# Fitting a minibinder to a YGGT family membrane protein

A lone tryptophan, with its broad indole ring, stands out in the binding site of this YGGT family membrane protein from Prochlorococcus marinus. Around it lies a mostly helical, largely hydrophobic surface with a few polar side chains.

Target sequence: MTPNLIKILPIIHFSTSFLLGAWSLAFLMRIILTWYPQINLKNGFWLLFYLPTEIFLTITKKIVGPIGGVDITPVIWFGLISLSRELLVGPQGIISQMLLKQAMQG

Starting design, a minibinder of 94 residues: PYAGIIAHAIAFLAFLLAPKKIRDRIKEFKEELEEDGDDDDDEEDEEALAEFKREAAVEIKLLITEFLTFNLAHDNPGLAPYIYNILHPIFFPP

Computed backbone of the complex, before any changes:
Amino acid sequence: MTPNLIKILPIIHFSTSFLLGAWSLAFLMRIILTWYPQINLKNGFWLLFYLPTEIFLTITKKIVGPIGGVDITPVIWFGLISLSRELLVGPQGIISQMLLKQAMQG
Amino acid sequence: PYAGIIAHAIAFLAFLLAPKKIRDRIKEFKEELEEDGDDDDDEEDEEALAEFKREAAVEIKLLITEFLTFNLAHDNPGLAPYIYNILHPIFFPP
């Protein structure tokens, strides 16, 4: 029934924003680790940031090589996720517009 | 109404183009060294290329810092005045 849809859309908006934010934070931490190799990435706490990012970084490293010894692959993914987050849950995002339309029609 | 999204996309595209330009400059410098160098100058050519790459690394680090500052300021407007001061020492320690 329509009341369930009304409840689900705000949850989707918040969940998408949180998940994309956490994912972009993981790539941000990978950028910092690129500059500070003394930090052990396989230590338990850092493993949380390693798992969601390693697959994407490995694939991208095959396509985009480093520049002057600097790995830009985490920066590329951070930018993509940040742009995707704005497109979906930003002020003019798709999910934000759907939520606005639903509220105005109610 | 879509100014924020357009600005974000432009910043991302600008970041993609700048590393390409730096990579092309390194390639051109390497080709110039190979044309001018002979066998007895190979170690000097390797040192010159390594130094050029180190200078390029500083440029790309600055681009990354500016790009991250823009993205974080865009996502967190209340923190925008402080983001650069937080990021700069992390990437460029004294």

All structures here are computed, and each change in binding reflects how a prediction model rates the interface rather than any measurement. Every substitution is made in the binder, and each mutant is built from the running best and compared with it.

## Proline 1 to leucine, arginine 23 to aspartate, lysine 61 to isoleucine

Problem: What follows from changing the N-terminus and a basic residue in each of the first two helices?

Solution: The mutant ranks worse, with no reliable placement on the target. Pro1 only grazed target Gln92, but Arg23 hydrogen-bonded to the backbone of target Gly65 and lay against Ile67, while Lys61 rested on target Trp35. Short, acidic aspartate is a poor stand-in for arginine, though no single substitution can be blamed.

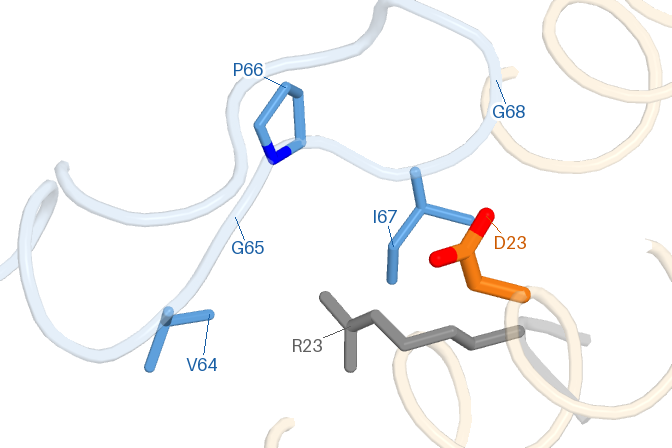
Arginine 23 to aspartate, overlaid on the earlier pose near target Gly65 and Ile67, with the old side chain gray, the new one orange and target residues blue. Each close-up shows one of several predicted models, with close polar atoms joined by dashes; the text counts only contacts that most of the models share.

## Isoleucine 22 to alanine, arginine 23 to threonine, isoleucine 64 to alanine

Problem: Can three side chains in the first two helices be shortened?

Solution: Predicted affinity falls, and the binding mode becomes uncertain. Ile22 and Arg23 both covered target Ile67, and Ile64 bridged target Trp35 and Val75. Smaller residues probably leave these hydrophobic surfaces uncovered, and threonine is unlikely to reach arginine's hydrogen-bond partner.

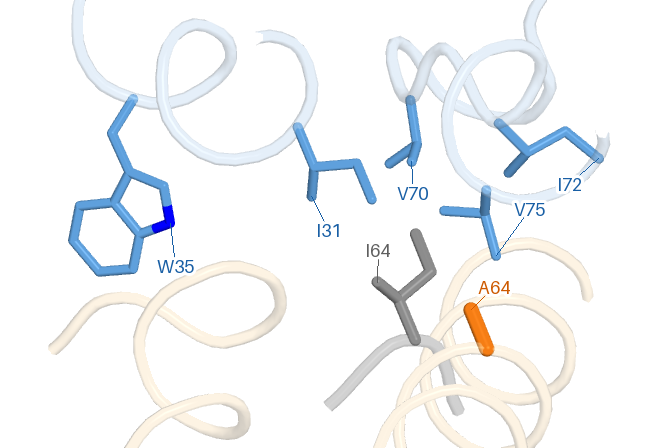
Isoleucine 64 to alanine, with target Trp35, Val75 and their neighbours.

## Alanine 9 to histidine, leucine 16 to valine, leucine 68 to glutamine

Problem: How do two changes in helix 1 combine with an amide in helix 2?

Solution: This mutant is expected to be a weaker binder, and the model cannot dock it convincingly. Ala9 skimmed target Leu83, Leu16 met target Ile76, and Leu68 nestled among target Leu28, Ile31 and Phe78. A polar glutamine in that oily patch is a plausible cause, but it is not tested alone.

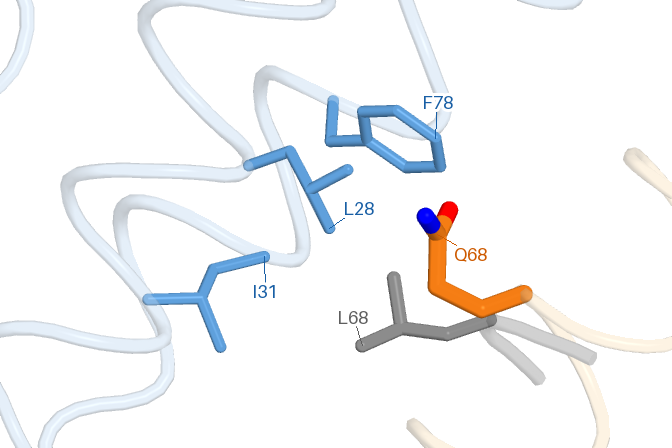
Leucine 68 to glutamine, overlaid on the earlier pose beside target Leu28, Ile31 and Phe78.

## Phenylalanine 67 to leucine

Problem: Can an aliphatic side chain replace this ring in helix 2?

Solution: The predicted effect is negative, and no trustworthy pose emerges. Phe67 lay over target Val75 and Gly79. Glycine leaves a hollow on a helix surface, which a ring may fill better than leucine in this design.

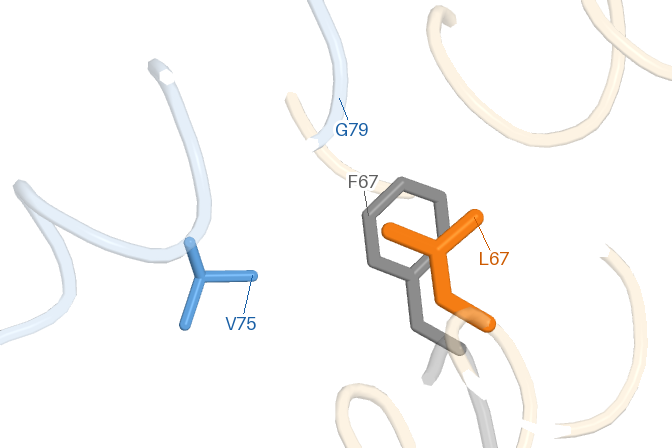
Phenylalanine 67 to leucine, facing target Val75 and Gly79.

## Proline 19 to alanine, isoleucine 22 to threonine, phenylalanine 91 to alanine

Problem: What happens with two substitutions in helix 1 and the removal of a ring from helix 3?

Solution: Predicted affinity rises, and this mutant becomes the running best. Ala19 has less contact than proline with target Ile67 and Ile72, Thr22 still meets target Ile67, and Ala91 keeps target Trp35 but loses Ile31. Binder Leu72 gains target Leu28 and binder Ile90 gains target Trp35, while Asn71 and His74 lose hydrogen bonds to target Ser82 and Glu86. Alanine may regularize helix 1, or removing the ring may let helix 3 settle; the credit cannot be divided.

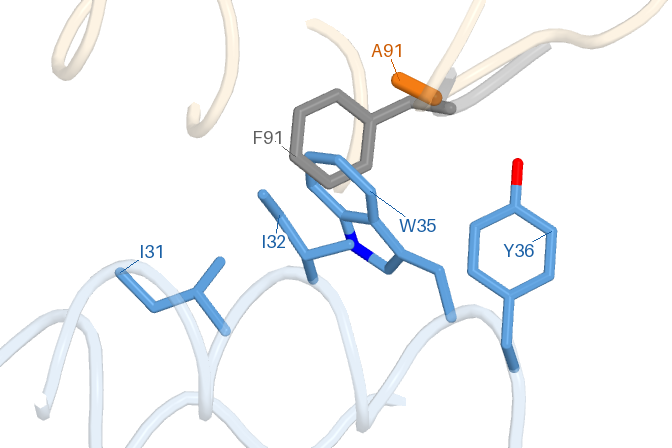
Phenylalanine 91 to alanine, near target Ile31, Ile32, Trp35 and Tyr36.

## Isoleucine 90 to leucine

Problem: Does the branching of this helix 3 side chain matter?

Solution: The mutant ranks about the same and is not kept. Leucine gives up isoleucine's packing against target Ile32 and Tyr36, and binder Ile64 loses target Trp35. However, Leu90 retains both Trp35 and the backbone hydrogen bond to Tyr36, which may be enough.

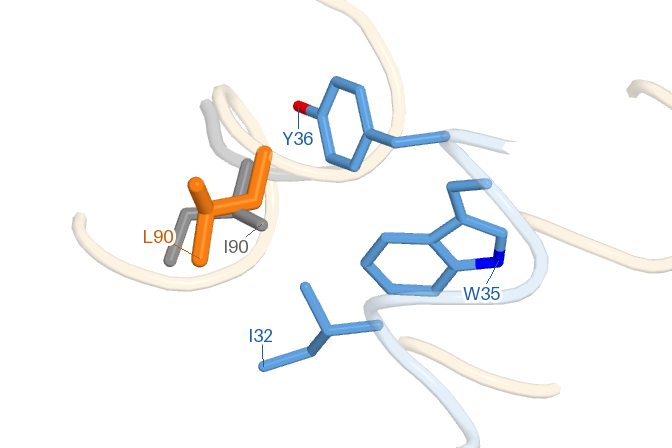
Isoleucine 90 to leucine, beside target Ile32, Trp35 and Tyr36.

## Phenylalanine 12 to leucine, phenylalanine 67 to leucine, isoleucine 90 to glutamate

Problem: What if helices 1 and 2 each lose a ring while helix 3 gains a charge?

Solution: Predicted affinity falls. Leu12 keeps target Gly79 and Leu80 but loses Ile76, and Leu67 only brushes target Val75. Glu90 holds none of isoleucine's contacts, and the salt bridge from binder Asp75 to target Arg85 disappears. A carboxylate likely suits the hydrophobic patch around target Trp35 poorly, although the lost rings may contribute.

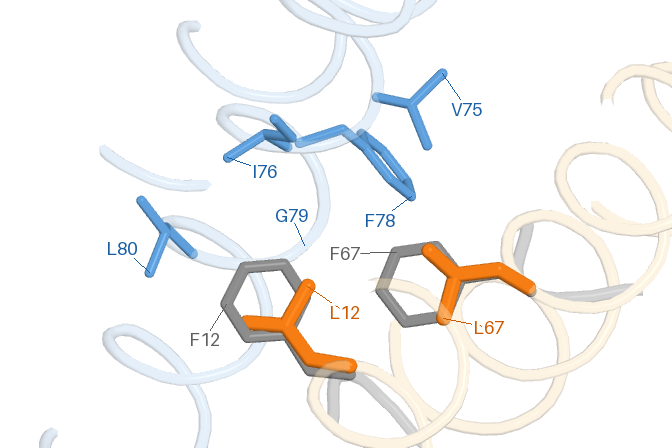
Phenylalanines 12 and 67 to leucine, along target Val75, Ile76, Gly79 and Leu80.

## Tyrosine 2 to phenylalanine, phenylalanine 12 to isoleucine, phenylalanine 67 to leucine

Problem: How does replacing those two rings fare alongside a change in the N-terminal loop?

Solution: Predicted affinity holds steady, so the running best stands. Phe2 meets target Gln92 as tyrosine did, Ile12 retains only target Gly79, and Leu67 again skims target Val75. Binder Asn71 regains its hydrogen bond to target Ser82, perhaps compensating. Leucine at 67 is thus tolerable in this setting, which casts more suspicion on glutamate in the previous mutant.

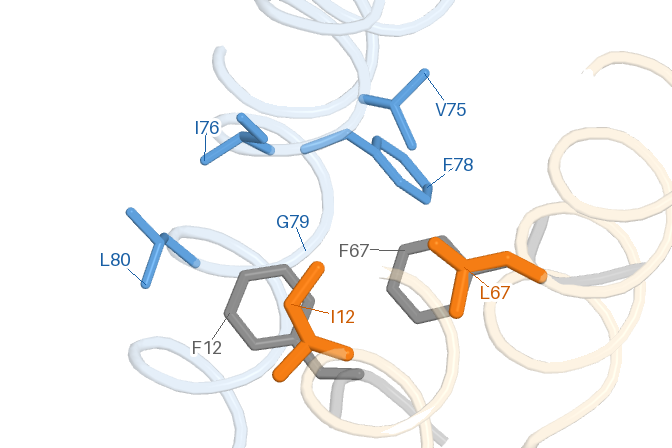
Phenylalanine 12 to isoleucine and phenylalanine 67 to leucine, near target Val75, Ile76, Gly79 and Leu80.

## Isoleucine 90 to asparagine

Problem: Will a neutral polar residue serve at this helix 3 position?

Solution: The mutant ranks worse. Asn90 makes no lasting contact with target Ile32, Trp35 or Tyr36, and binder Ala91 also loses Trp35. Hydrogen bonds gained by binder Ile5 and His74 to target Glu86 do not make up for it. Taken with leucine and glutamate, this suggests that position 90 needs a hydrophobic side chain.

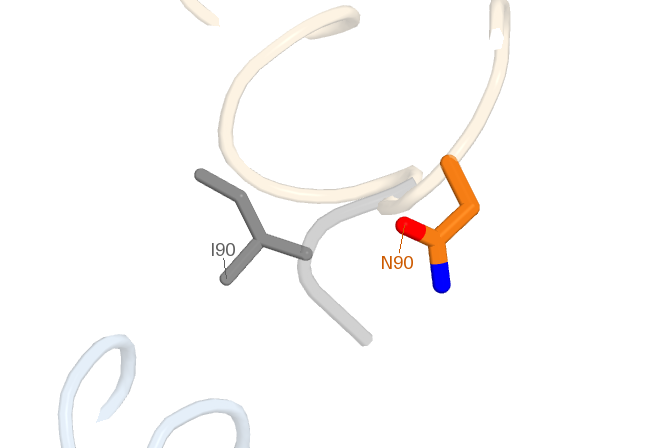
Isoleucine 90 to asparagine, with the earlier binder overlaid on the mutant's pose.

## Proline 1 to serine

Problem: What does a small polar residue do at the start of the chain?

Solution: Predicted affinity rises sharply, giving a new running best. Proline made a backbone hydrogen bond to target Gln92, whereas serine hardly reaches that residue. The contacts do not explain the gain; a less constrained terminus is one possibility.

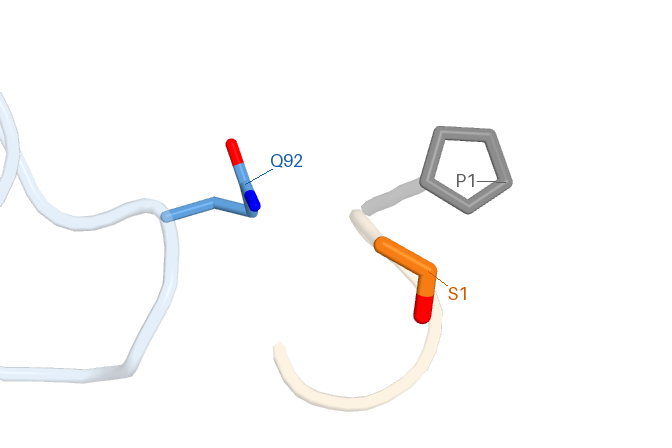
Proline 1 to serine, near target Gln92.

## Threonine 65 to valine

Problem: Does exchanging a hydroxyl for a methyl in helix 2 make a difference?

Solution: The predicted effect is neutral, and threonine stays. Both similarly shaped side chains just graze target Trp35, so valine probably has little surface to bury.

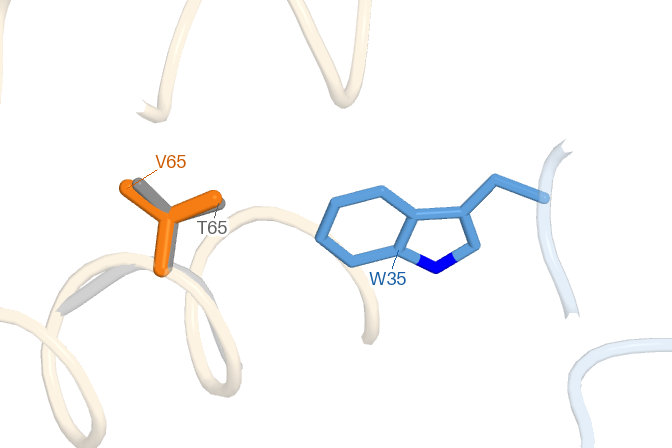
Threonine 65 to valine, next to target Trp35.

## Phenylalanine 15 to methionine

Problem: Can a flexible side chain stand in for this helix 1 ring?

Solution: The ranking is essentially unchanged, and the running best is retained. Methionine keeps target Val75 but loses Ile72, while binder Asn71 gains a hydrogen bond to target Ser82. Hydrophobic character may matter more here than aromaticity.

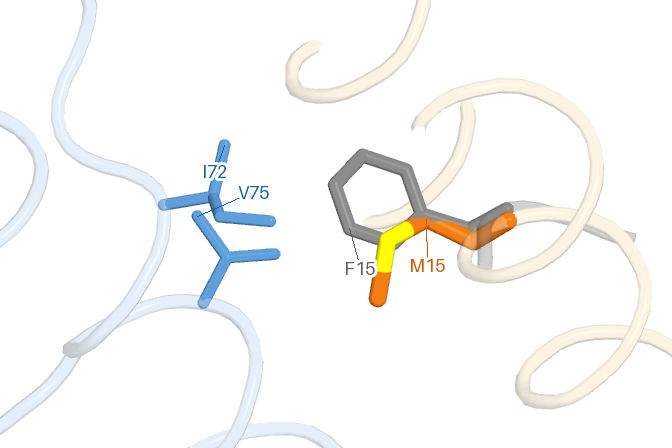
Phenylalanine 15 to methionine, facing target Ile72 and Val75.

## Leucine 68 to isoleucine

Problem: How does this helix 2 position respond to an isomer?

Solution: Predicted affinity stays level, so leucine remains. Isoleucine holds target Leu28 and Ile31 but lets go of Phe78, which binder Phe67 picks up. The patch stays covered, which may explain the tolerance.

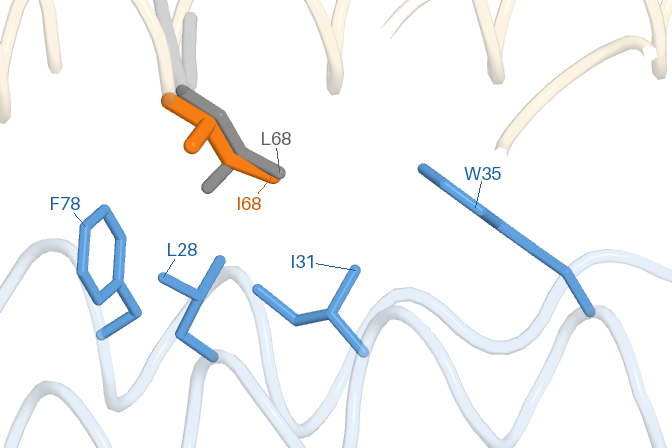
Leucine 68 to isoleucine, among target Leu28, Ile31, Trp35 and Phe78.

## Tyrosine 2 to glycine

Problem: What comes of removing this loop side chain entirely?

Solution: The mutant is expected to be a stronger binder and becomes the running best. Tyrosine leaned on target Gln92, and glycine scarcely meets it. Contacts again offer no explanation, though a smaller, more flexible N-terminus would fit both this result and that of serine at position 1.

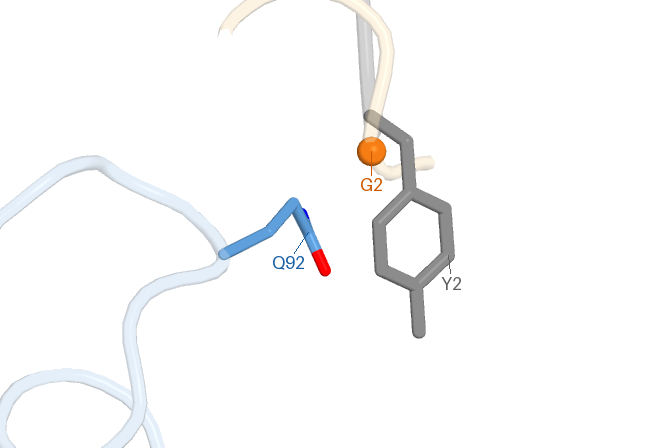
Tyrosine 2 to glycine, near target Gln92.

## Lysine 21 to glutamate, isoleucine 60 to valine, threonine 65 to valine

Problem: What does a charge reversal in helix 1 do together with two valines in helix 2?

Solution: The mutant ranks level with the running best and is set aside. Position 21 has no stable target contact with either charge, Val60 keeps isoleucine's contacts with target Ile67 and Val70, and position 65 still skims target Trp35. Binder Ala9 gains target Leu83 as Asp75 loses its salt bridge, apparently with little net effect.

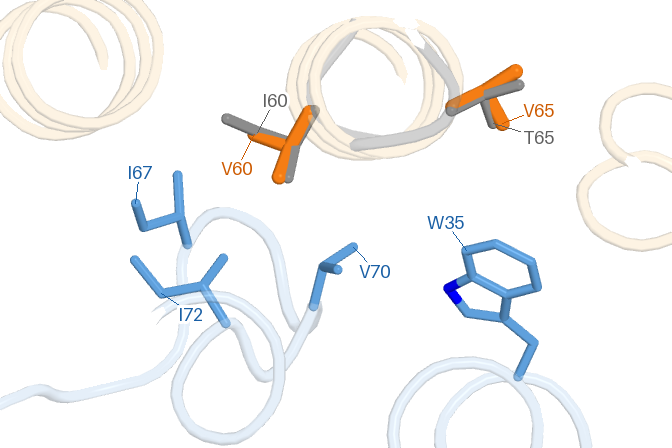
Isoleucine 60 and threonine 65 to valine, with target Trp35, Ile67, Val70 and Ile72.

## Glycine 4 to alanine

Problem: What does one added methyl do near the start of helix 1?

Solution: Predicted affinity falls steeply. Both residues make only glancing contact with target Glu86, yet binder Arg23 loses its hydrogen bond to target Gly65, and binder Asp75 its salt bridge to target Arg85. The methyl may shift the helix or restrict its backbone, but local contacts do not account for so large a drop.

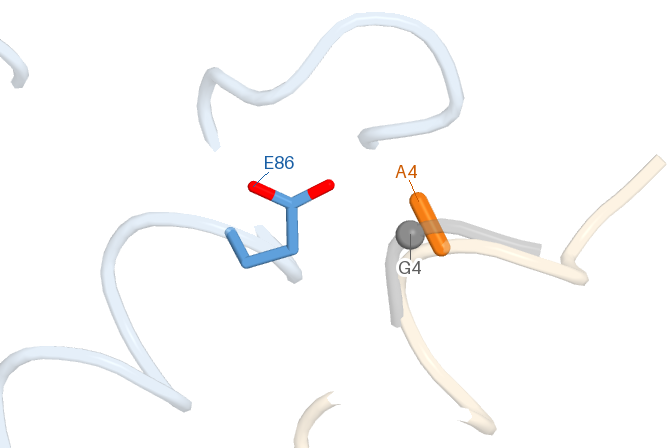
Glycine 4 to alanine, beside target Glu86.

## Isoleucine 90 to leucine, with Ser1 and Gly2 in place

Problem: Does the altered N-terminus change how leucine fares in helix 3?

Solution: The predicted effect is again neutral, and isoleucine stays. Leucine loses target Ile32 but preserves Trp35 and the backbone hydrogen bond to Tyr36, while binder Ile64 once more loses Trp35. Either isomer seems able to hold this patch.

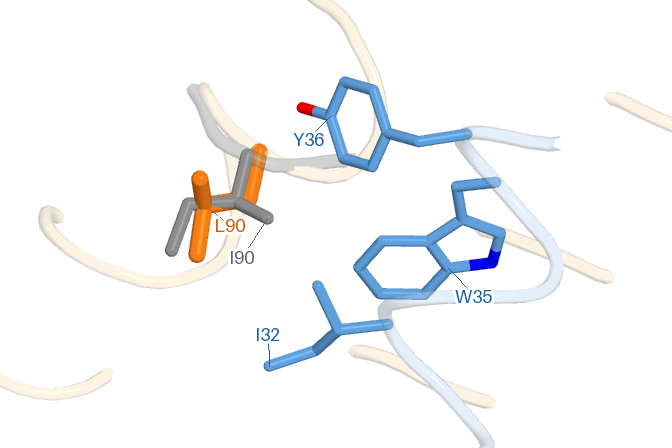
Isoleucine 90 to leucine, with target Ile32, Trp35 and Tyr36.

## What this target wants from a binder

The overall best carries proline 1 to serine, tyrosine 2 to glycine, proline 19 to alanine, isoleucine 22 to threonine and phenylalanine 91 to alanine. It ranks far better than the start, and its interface is predicted with confidence.

Final design: SGAGIIAHAIAFLAFLLAAKKTRDRIKEFKEELEEDGDDDDDEEDEEALAEFKREAAVEIKLLITEFLTFNLAHDNPGLAPYIYNILHPIAFPP

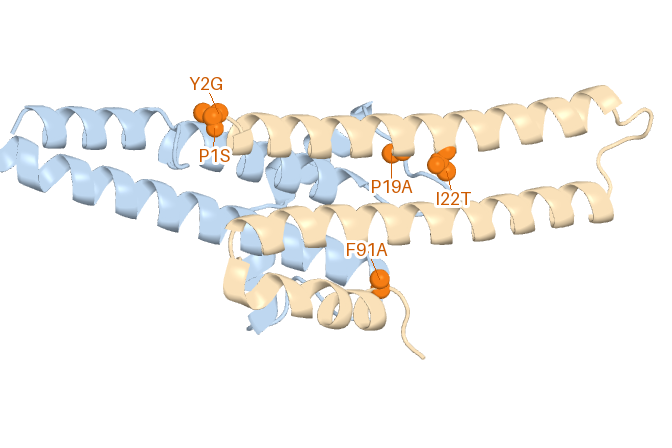
The final complex, with the target pale blue, the binder pale orange and side chains that differ from the start as orange spheres.

The predictions favor broad hydrophobic coverage. Binder Phe12, Phe15 and Phe67 line the target stretch from Ile72 to Leu80, binder Leu68 and Leu72 cover target Leu28, and binder Lys61, Ile64, Ile90 and Ala91 surround target Trp35. Methionine at 15, valine at 60, isoleucine at 68 and leucine at 90 appear acceptable. Phenylalanine is the safer choice at 67, where tolerance of leucine depends on context.

At the edges, binder Ile5 and His8 lie against target Glu86, and Arg23 reaches the backbone of target Gly65, though none is changed in isolation. The salt bridge from binder Asp75 to target Arg85 can be lost without a clear predicted cost.

The predictions also favor small N-terminal residues: serine at 1 and glycine at 2 and 4. They argue against even a methyl at 4, against polar or charged side chains at 90 and, less certainly, against glutamine at 68 or a short residue at 23 or 64.